# Fitting an antibody to the helices of ribosomal protein bS20

The surface this antibody covers is helical, with leucine, valine and alanine side chains set among lysines, arginines and a few acidic residues. It belongs to bS20, a protein of the bacterial small ribosomal subunit.

The target sequence is: MARHKSTEKRDRQSQKKRLSNRSVKSKIRTLTKHVIEALEKGDTETARKALAGAVPAIDKAGGKGIFHKKTASRKVSRLVRKVTAVKT

The starting Fv is: VH: EVKLVESGGGLVQPGGSLRLACATSGFTFSDYYMSWVRQPPGKALEWLGFIRSKDDGETTEYSASVKGRFTISRDNSQSSLYLQMNTLRAEDSATYYCARGLGYGGHFLDYWGQGTLVTVSA VL: DIVMTQSPSSLAVSAGEKVTMNCKSSQSLLENKEKPRRLAWYQQKPGQSPKLLIYWLIVQASGVPDRFTGSGSGTDFALTISSVQAEDLAVYYCKQSGDKHTFGGGTKLEIK

Predicted starting complex, target first:
Amino acid sequence: MARHKSTEKRDRQSQKKRLSNRSVKSKIRTLTKHVIEALEKGDTETARKALAGAVPAIDKAGGKGIFHKKTASRKVSRLVRKVTAVKT
Amino acid sequence: EVKLVESGGGLVQPGGSLRLACATSGFTFSDYYMSWVRQPPGKALEWLGFIRSKDDGETTEYSASVKGRFTISRDNSQSSLYLQMNTLRAEDSATYYCARGLGYGGHFLDYWGQGTLVTVSA
Amino acid sequence: DIVMTQSPSSLAVSAGEKVTMNCKSSQSLLENKEKPRRLAWYQQKPGQSPKLLIYWLIVQASGVPDRFTGSGSGTDFALTISSVQAEDLAVYYCKQSGDKHTFGGGTKLEIK
Repeated sequence: MARHKSTEKRDRQSQKKRLSNRSVKSKIRTLTKHVIEALEKGDTETARKALAGAVPAIDKAGGKGIFHKKTASRKVSRLVRKVTAVKT
Repeated sequence: EVKLVESGGGLVQPGGSLRLACATSGFTFSDYYMSWVRQPPGKALEWLGFIRSKDDGETTEYSASVKGRFTISRDNSQSSLYLQMNTLRAEDSATYYCARGLGYGGHFLDYWGQGTLVTVSA
Repeated sequence: DIVMTQSPSSLAVSAGEKVTMNCKSSQSLLENKEKPRRLAWYQQKPGQSPKLLIYWLIVQASGVPDRFTGSGSGTDFALTISSVQAEDLAVYYCKQSGDKHTFGGGTKLEIK
């Protein structure tokens, strides 16, 4: 069973998807970190620009099921709140 | 490139019906919520309703102004969105836009068509 | 239903001036205590379709110049253009999508 040609194809495709999902999550962590680092430096303009990159990535990951859609929405909401809380 | 093109607008008598279409290309249509928005000449934008993505069950929501008279549907195999308008009134005269919903919940309309004009006149 | 009220209905400014236009919701747009911001701004230039300008209250859409910034909380929101350009001649609409979707009445910006 496990050695059947169609089973091997599904296994290869499943592994490729898992690696791709990890890559997307890693990218989102990096983009999120850029927002947080800018806020820690008090650089609200850099934080706002970094947010403009991070939000589309998080939204896309939610739409593709990499995150649950509500989790993706919560991640964006929390980032937006952090950026809006800083006085300019 | 993302494209949305509305069609099916025209002149119709009060009480009549009209079916609008929105042909789309340049994205995976079934993954997106899609909205209809109208604008009477010289007036503000009005959201009419949306239809959810395939994965979210393709269910619809409507504004109070059109609920019960208008029906939104989609054909994912043809990447097309539709608006069936029944019991039309003079106040339904407007340019009708289709728009793509960005992200979870389709809350933000990132691409718009050029619009199609509907005139309801006796 | 959430009513969105924009002010002023119109204004005219010289190029290079700073502009702030306001949008007020009839109910708080908070999703929970962590305050998700389901407010957007759309720009509609004469004879054109609307264009998404700002979403999630503060996030600039792709290709939107840095001079456009969104702000606000709860029920009071603003769009600021730090140095108005001639091409910013448009009607600006806010929209909430926390409960269905509702546009404001628009603010028409003219350049003297």

Every structure and binding outcome here comes from computation, not measurement. Binder residues carry VH or VL, and all others are the target's. Numbering runs sequentially along each chain, not by an antibody scheme. Each trial mutates the current lead, the best design so far.

## 1. VL I58->V

VL I58, in CDR-L2, sits against L51, V80, V83 and T84. How does VL I58->V affect the predicted favourability of binding?

It goes down. Valine keeps only T84, and VL R37 loses V80. The extra carbon of isoleucine seems necessary to reach this hydrophobic patch.

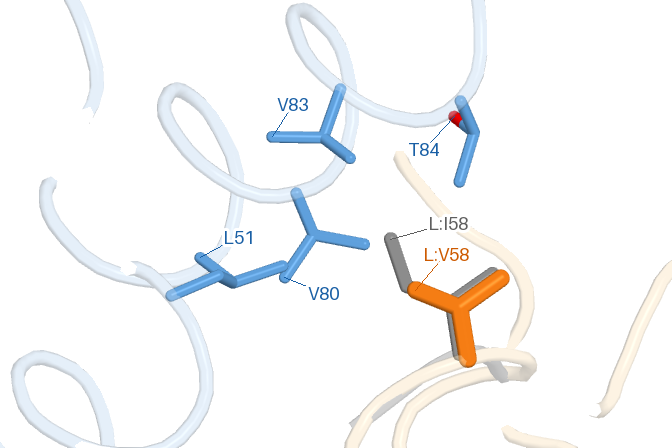
VL I58->V beside L51, V80, V83 and T84, with the old side chain gray, the new one orange and target residues blue. In every panel, a dashed line is a polar contact in that particular model; some don't hold up in repeat predictions, and the text doesn't count them.

## 2. VH Y104->L/VL K33->E

VH Y104, in CDR-H3, lies against K69, K70 and S73, while VL K33, in CDR-L1, has no stable contact. Is the double mutant predicted to bind more tightly?

Yes, and it becomes the current lead. VH L104 meets D59, G62, K69 and A72, and its backbone hydrogen-bonds to D59. VL E33 grazes R74, and VL R37 loses V80. Leucine may let the loop settle closer, though this trial cannot separate the mutations.

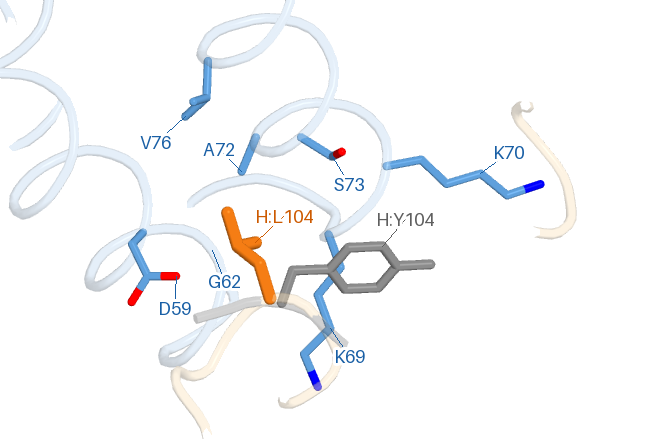
VH Y104->L among D59, G62, K69, K70, A72 and S73.

## 3. VL I58->F

VL I58 still contacts L51, V80, V83 and T84. How does a phenylalanine variant fare against the current lead?

Far worse in the prediction, which cannot place the binder reliably. With no contacts to read, we can only infer that the ring is too bulky for the patch.

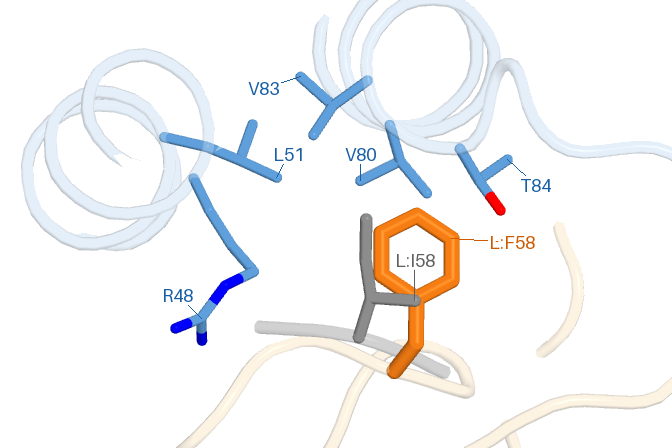
VL I58->F with R48, L51, V80, V83 and T84.

## 4. VH L109->P/VL P36->K

Neither VH L109 in CDR-H3 nor VL P36 in CDR-L1 consistently touches the target. Does this pair of mutations disrupt association?

No, predicted association is about the same, and the pair is not kept. VH P109 stays out of contact and VL K36 brushes S77. VH L104 gains S73, and VL R37 meets V80 and hydrogen-bonds to S77, yet these additions bring no clear benefit.

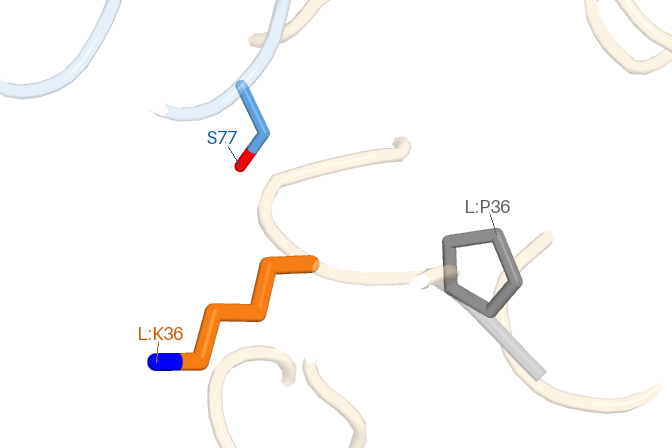
VL P36->K near S77, with the old binder laid onto the new pose.

## 5. VL R37->L

In the current lead, VL R37 of CDR-L1 has no lasting partner. What does VL R37->L do to the computed favourability of binding?

It goes up, and the mutation is carried forward. Leucine lightly touches S77 and V80. These contacts are slim, so removing a positive charge near a basic helix may also help.

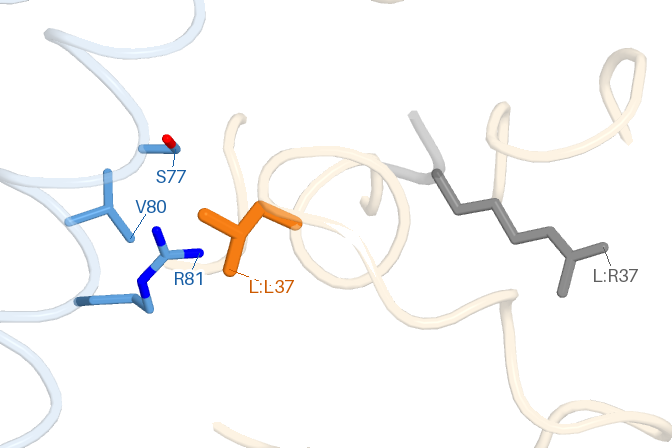
VL R37->L near S77, V80 and R81, with the old binder superimposed on the new pose.

## 6. VL L37->I/VL L57->M

VL L37 grazes S77 and V80, and VL L57, in CDR-L2, just reaches T84. Does this variant bind more tightly than the current lead?

No, predicted binding is weaker. VL M57 rests on T84 and VL P36 gains S77, but VL I37 falls out of contact and VL W56 loses S73. Isoleucine branches closer to the backbone than leucine and may fit less well, although either mutation could be responsible.

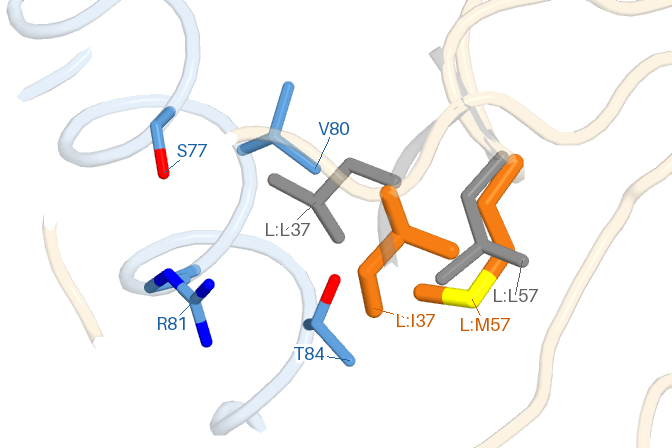
VL L37->I/VL L57->M beside S77, V80, R81 and T84.

## 7. VL E33->K/VL L37->V

The backbone of VL E33 hydrogen-bonds to R81, while VL L37 skims S77 and V80. How does the variant with both mutations fare?

It is predicted to fare worse. VL K33 only brushes R74 and S77, and VL V37 holds no contact. Again VL P36 gains S77 and VL W56 loses S73. The repeated pattern suggests that beta-branched residues sit poorly at VL 37.

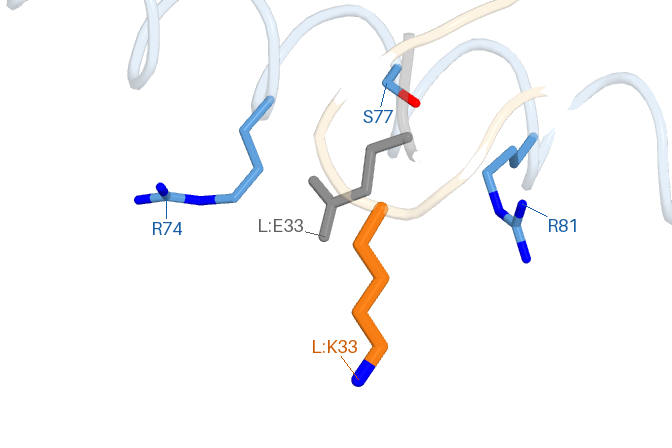
VL E33->K near R74, S77 and R81.

## 8. VH L104->Y/VL E33->K

VH L104 contacts D59, G62, K69 and A72, with a backbone hydrogen bond to D59, and VL E33 bonds to R81. Does restoring both starting residues disrupt association?

Yes, modelled association is weaker. Tyrosine returns to K69, K70 and S73, and VL K33 leans on R81. The backbones of VH 103 and VH 104 both let go of D59, a plausible source of the loss.

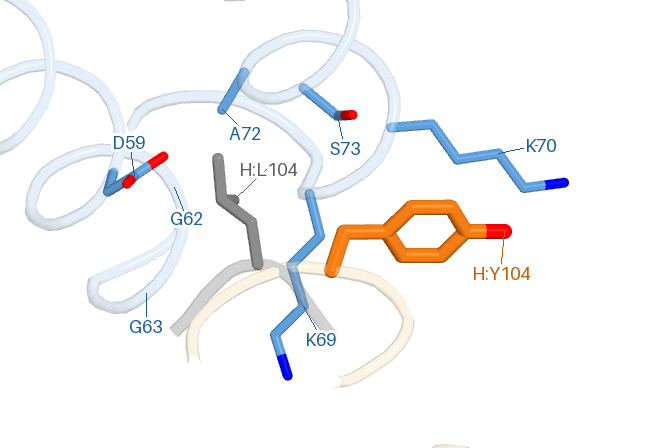
VH L104->Y among D59, G62, K69, K70, A72 and S73.

## 9. VH D56->N/VH L102->A

VH D56, in CDR-H2, forms a salt bridge with K69, and VH L102, in CDR-H3, grazes D59. How does the predicted favourability of binding respond to these mutations?

It drops sharply. Neutral VH N56 hardly reaches K69, and VH A102 has no stable contact. Both backbone bonds to D59 vanish, and VH L104 trades K69 for S73. A new salt bridge from VL E33 to R78 does not compensate. The lost charge pair, a loosened CDR-H3 or both could explain this.

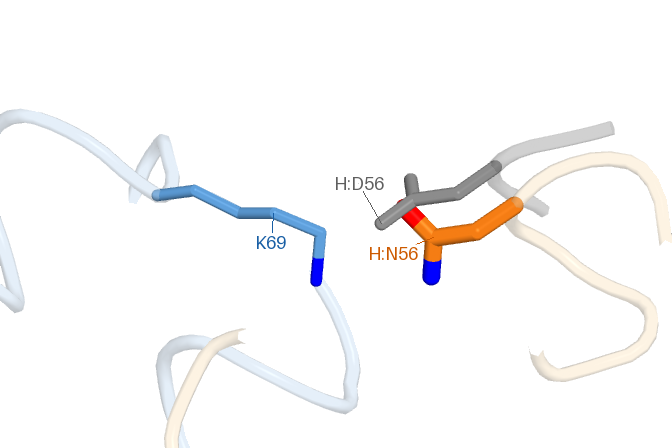
VH D56->N beside K69.

## 10. VL L37->D/VL Y55->K

VL L37 lightly contacts S77 and V80, and the framework residue VL Y55 rests on V55. Is binding tighter with these two mutations?

No, it is predicted to be far weaker, and no trustworthy arrangement of the complex emerges. Both mutations put a charge where the binder faces a valine, which probably costs hydration and offers little in return.

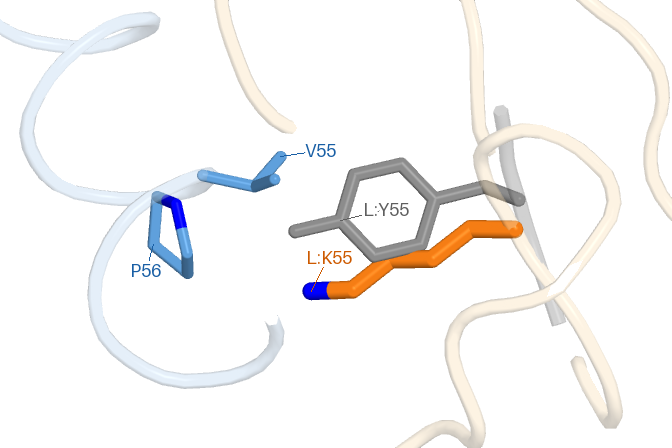
VL Y55->K with V55 and P56.

## 11. VH L104->S

VH L104 sits among D59, G62, K69 and A72, its backbone bonded to D59. How does serine fare in its place?

It fares worse, by prediction. Serine keeps only K69, and both backbone bonds to D59 disappear. Since the larger tyrosine also lacks them, leucine's size and shape seem to hold the backbone where it can bond.

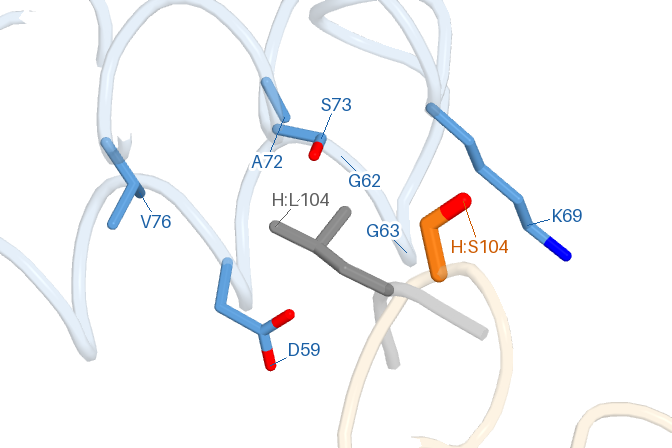
VH L104->S among D59, G62, K69 and A72.

## 12. VH G103->R/VL I58->N

VH G103, in CDR-H3, hydrogen-bonds to D59 through its backbone, and VL I58 covers L51, V80, V83 and T84. Do these mutations disrupt association?

Yes, predicted association suffers badly. VH R103 meets G63 without the D59 bond. VL N58 only skims L51, V83 and T84, although VL L57 settles onto T84. A polar amide likely suits the hydrophobic patch poorly, and the arginine may add to the cost.

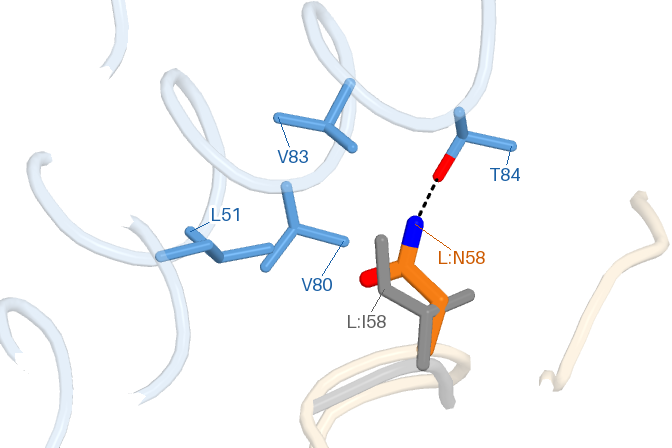
VL I58->N beside L51, V80, V83 and T84.

## 13. VH G103->Y

VH G103 offers the target only its backbone bond to D59. How does VH G103->Y affect the computed favourability of binding?

It goes up, making this the current lead. Tyrosine keeps that bond, lies along D59, K60, G63 and K64, and hydrogen-bonds to K64. VH D31, in CDR-H1, also gains a salt bridge with K64. Because G63 has no side chain, it probably leaves room for the ring to lie against the helix.

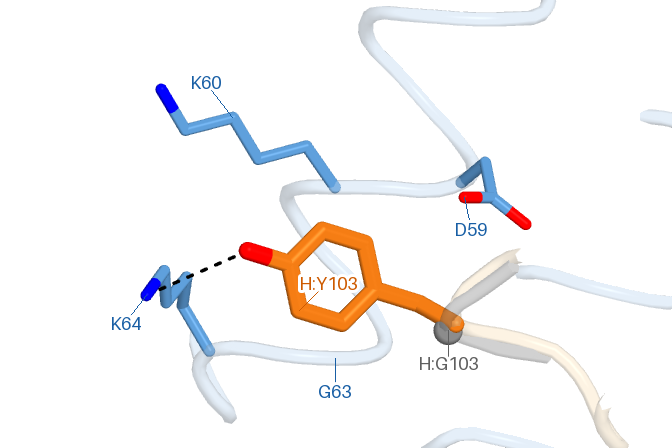
VH G103->Y with D59, K60, G63 and K64.

## 14. VL E33->K

VL E33 now makes only glancing contact with S77 and R81. Does the lysine variant bind more tightly?

No, predicted binding is essentially unchanged, so glutamate stays. Lysine makes the same faint contacts. This suggests that the outcomes of trials 2 and 8 come mainly from VH 104, and that of trial 7 from VL 37.

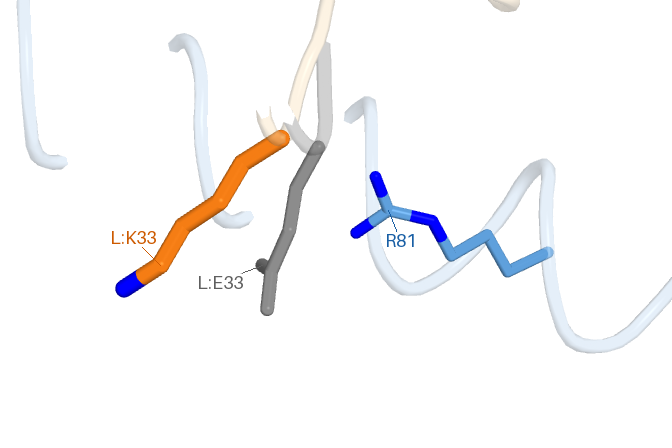
VL E33->K near R81.

## 15. VH L102->F/VL L37->R

VH L102 brushes D59, and VL L37 now sits firmly against S77 and V80. How does this double mutant fare against the current lead?

It is predicted to fare far worse. VH F102 still brushes D59, but VL R37 loses contact and VH Y103 loses its hydrogen bond to K64, while VL E31 gains one to S77. Trial 5 points to arginine as part of the cause; phenylalanine's share is unknown.

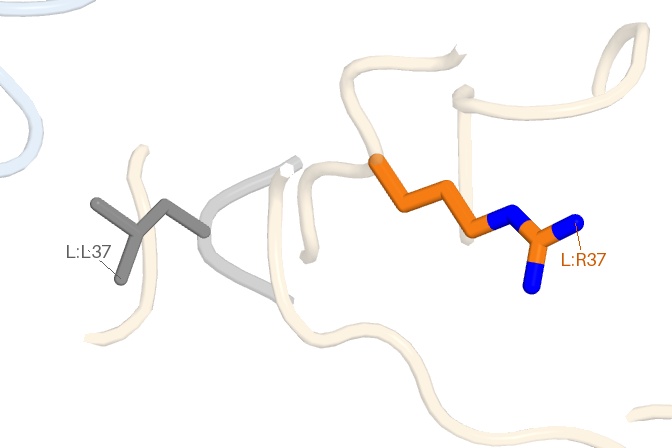
VL L37->R, with the old binder laid onto the new pose and no target residue close enough to draw.

## 16. VH Y103->D/VL L37->F

VH Y103 spans D59, K60, G63 and K64, and VL L37 contacts S77 and V80. Does changing both disrupt association?

Yes, severely, according to the prediction. VH D103 scarcely reaches D59, and VL F37 finds no stable partner. VH L104 loses D59 and VH D31 loses its salt bridge, though VL W56 gains V80. Aspartate may be repelled by D59, and phenylalanine may be too large for leucine's spot.

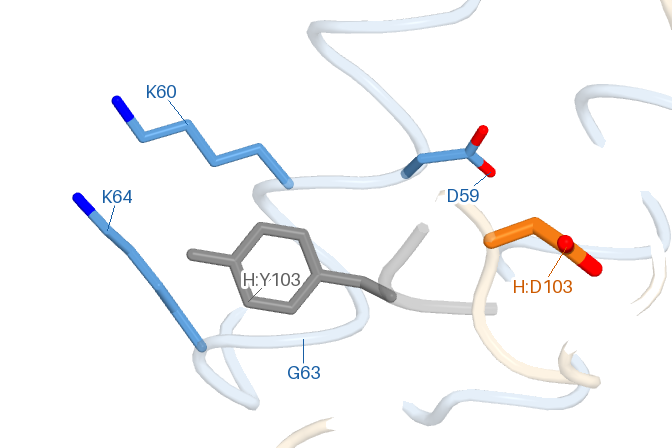
VH Y103->D with D59, K60, G63 and K64.

## 17. VH S53->R/VL V59->S

VH S53, in CDR-H2, grazes K69, and VL V59, in CDR-L2, rests on L51 and V55. What do these mutations do to the predicted favourability of binding?

It falls steeply. VH R53 hydrogen-bonds to the backbone of G63, but VH Y103 loses its bond to K64. VL S59 keeps only V55, which VL W56 now also touches. Lost hydrophobic cover on L51 and a disturbed CDR-H3 are both plausible causes.

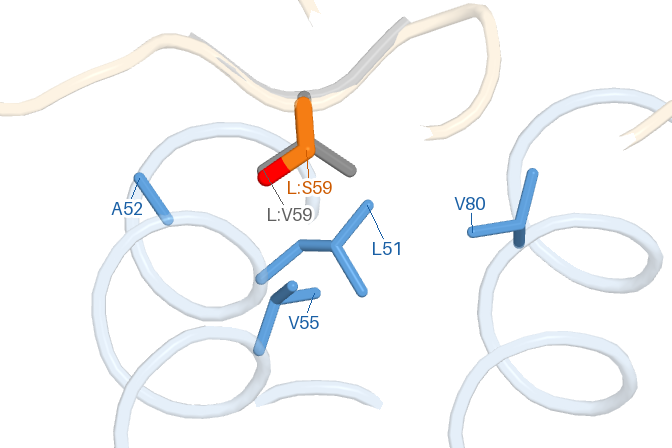
VL V59->S beside L51, A52, V55 and V80.

## What this target wants from a binder

The best design comes from trial 13 and carries VH G103->Y/VH Y104->L/VL K33->E/VL R37->L. It is predicted to bind far better than the start, with a confidently modelled interface.

Its sequence is: VH: EVKLVESGGGLVQPGGSLRLACATSGFTFSDYYMSWVRQPPGKALEWLGFIRSKDDGETTEYSASVKGRFTISRDNSQSSLYLQMNTLRAEDSATYYCARGLYLGGHFLDYWGQGTLVTVSA VL: DIVMTQSPSSLAVSAGEKVTMNCKSSQSLLENEEKPLRLAWYQQKPGQSPKLLIYWLIVQASGVPDRFTGSGSGTDFALTISSVQAEDLAVYYCKQSGDKHTFGGGTKLEIK

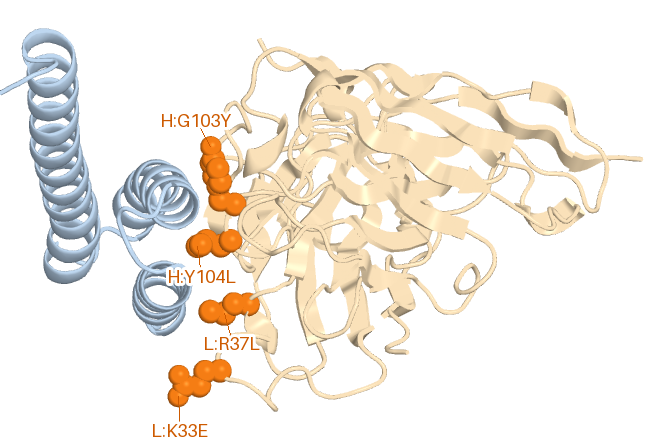
The final complex, with the target pale blue, the binder pale orange and side chains that differ from the start as orange spheres.

The predictions favour a CDR-H3 whose backbone hydrogen-bonds to D59, with leucine at VH 104 and tyrosine at VH 103 reaching along the helix to K64. Around that loop, acidic VH D31 and VH D56 pair with K64 and K69.

On the light chain, they favour hydrophobic side chains of the right shape. Isoleucine at VL 58 suits the patch of L51, V80, V83 and T84 better than valine or phenylalanine, and leucine at VL 37 suits S77 and V80. VL Y55 and VL V59 cover V55, while VL W56 meets V76 and S77. Either charge seems tolerated at VL 33.

The predictions argue against resizing VL I58 or VH L104, and against arginine at VL 37. With less certainty, because the evidence comes from paired mutations, they also disfavour polar residues on the hydrophobic patches, beta-branched or aromatic residues at VL 37, a charge at VH 103, and losing the salt bridge to K69.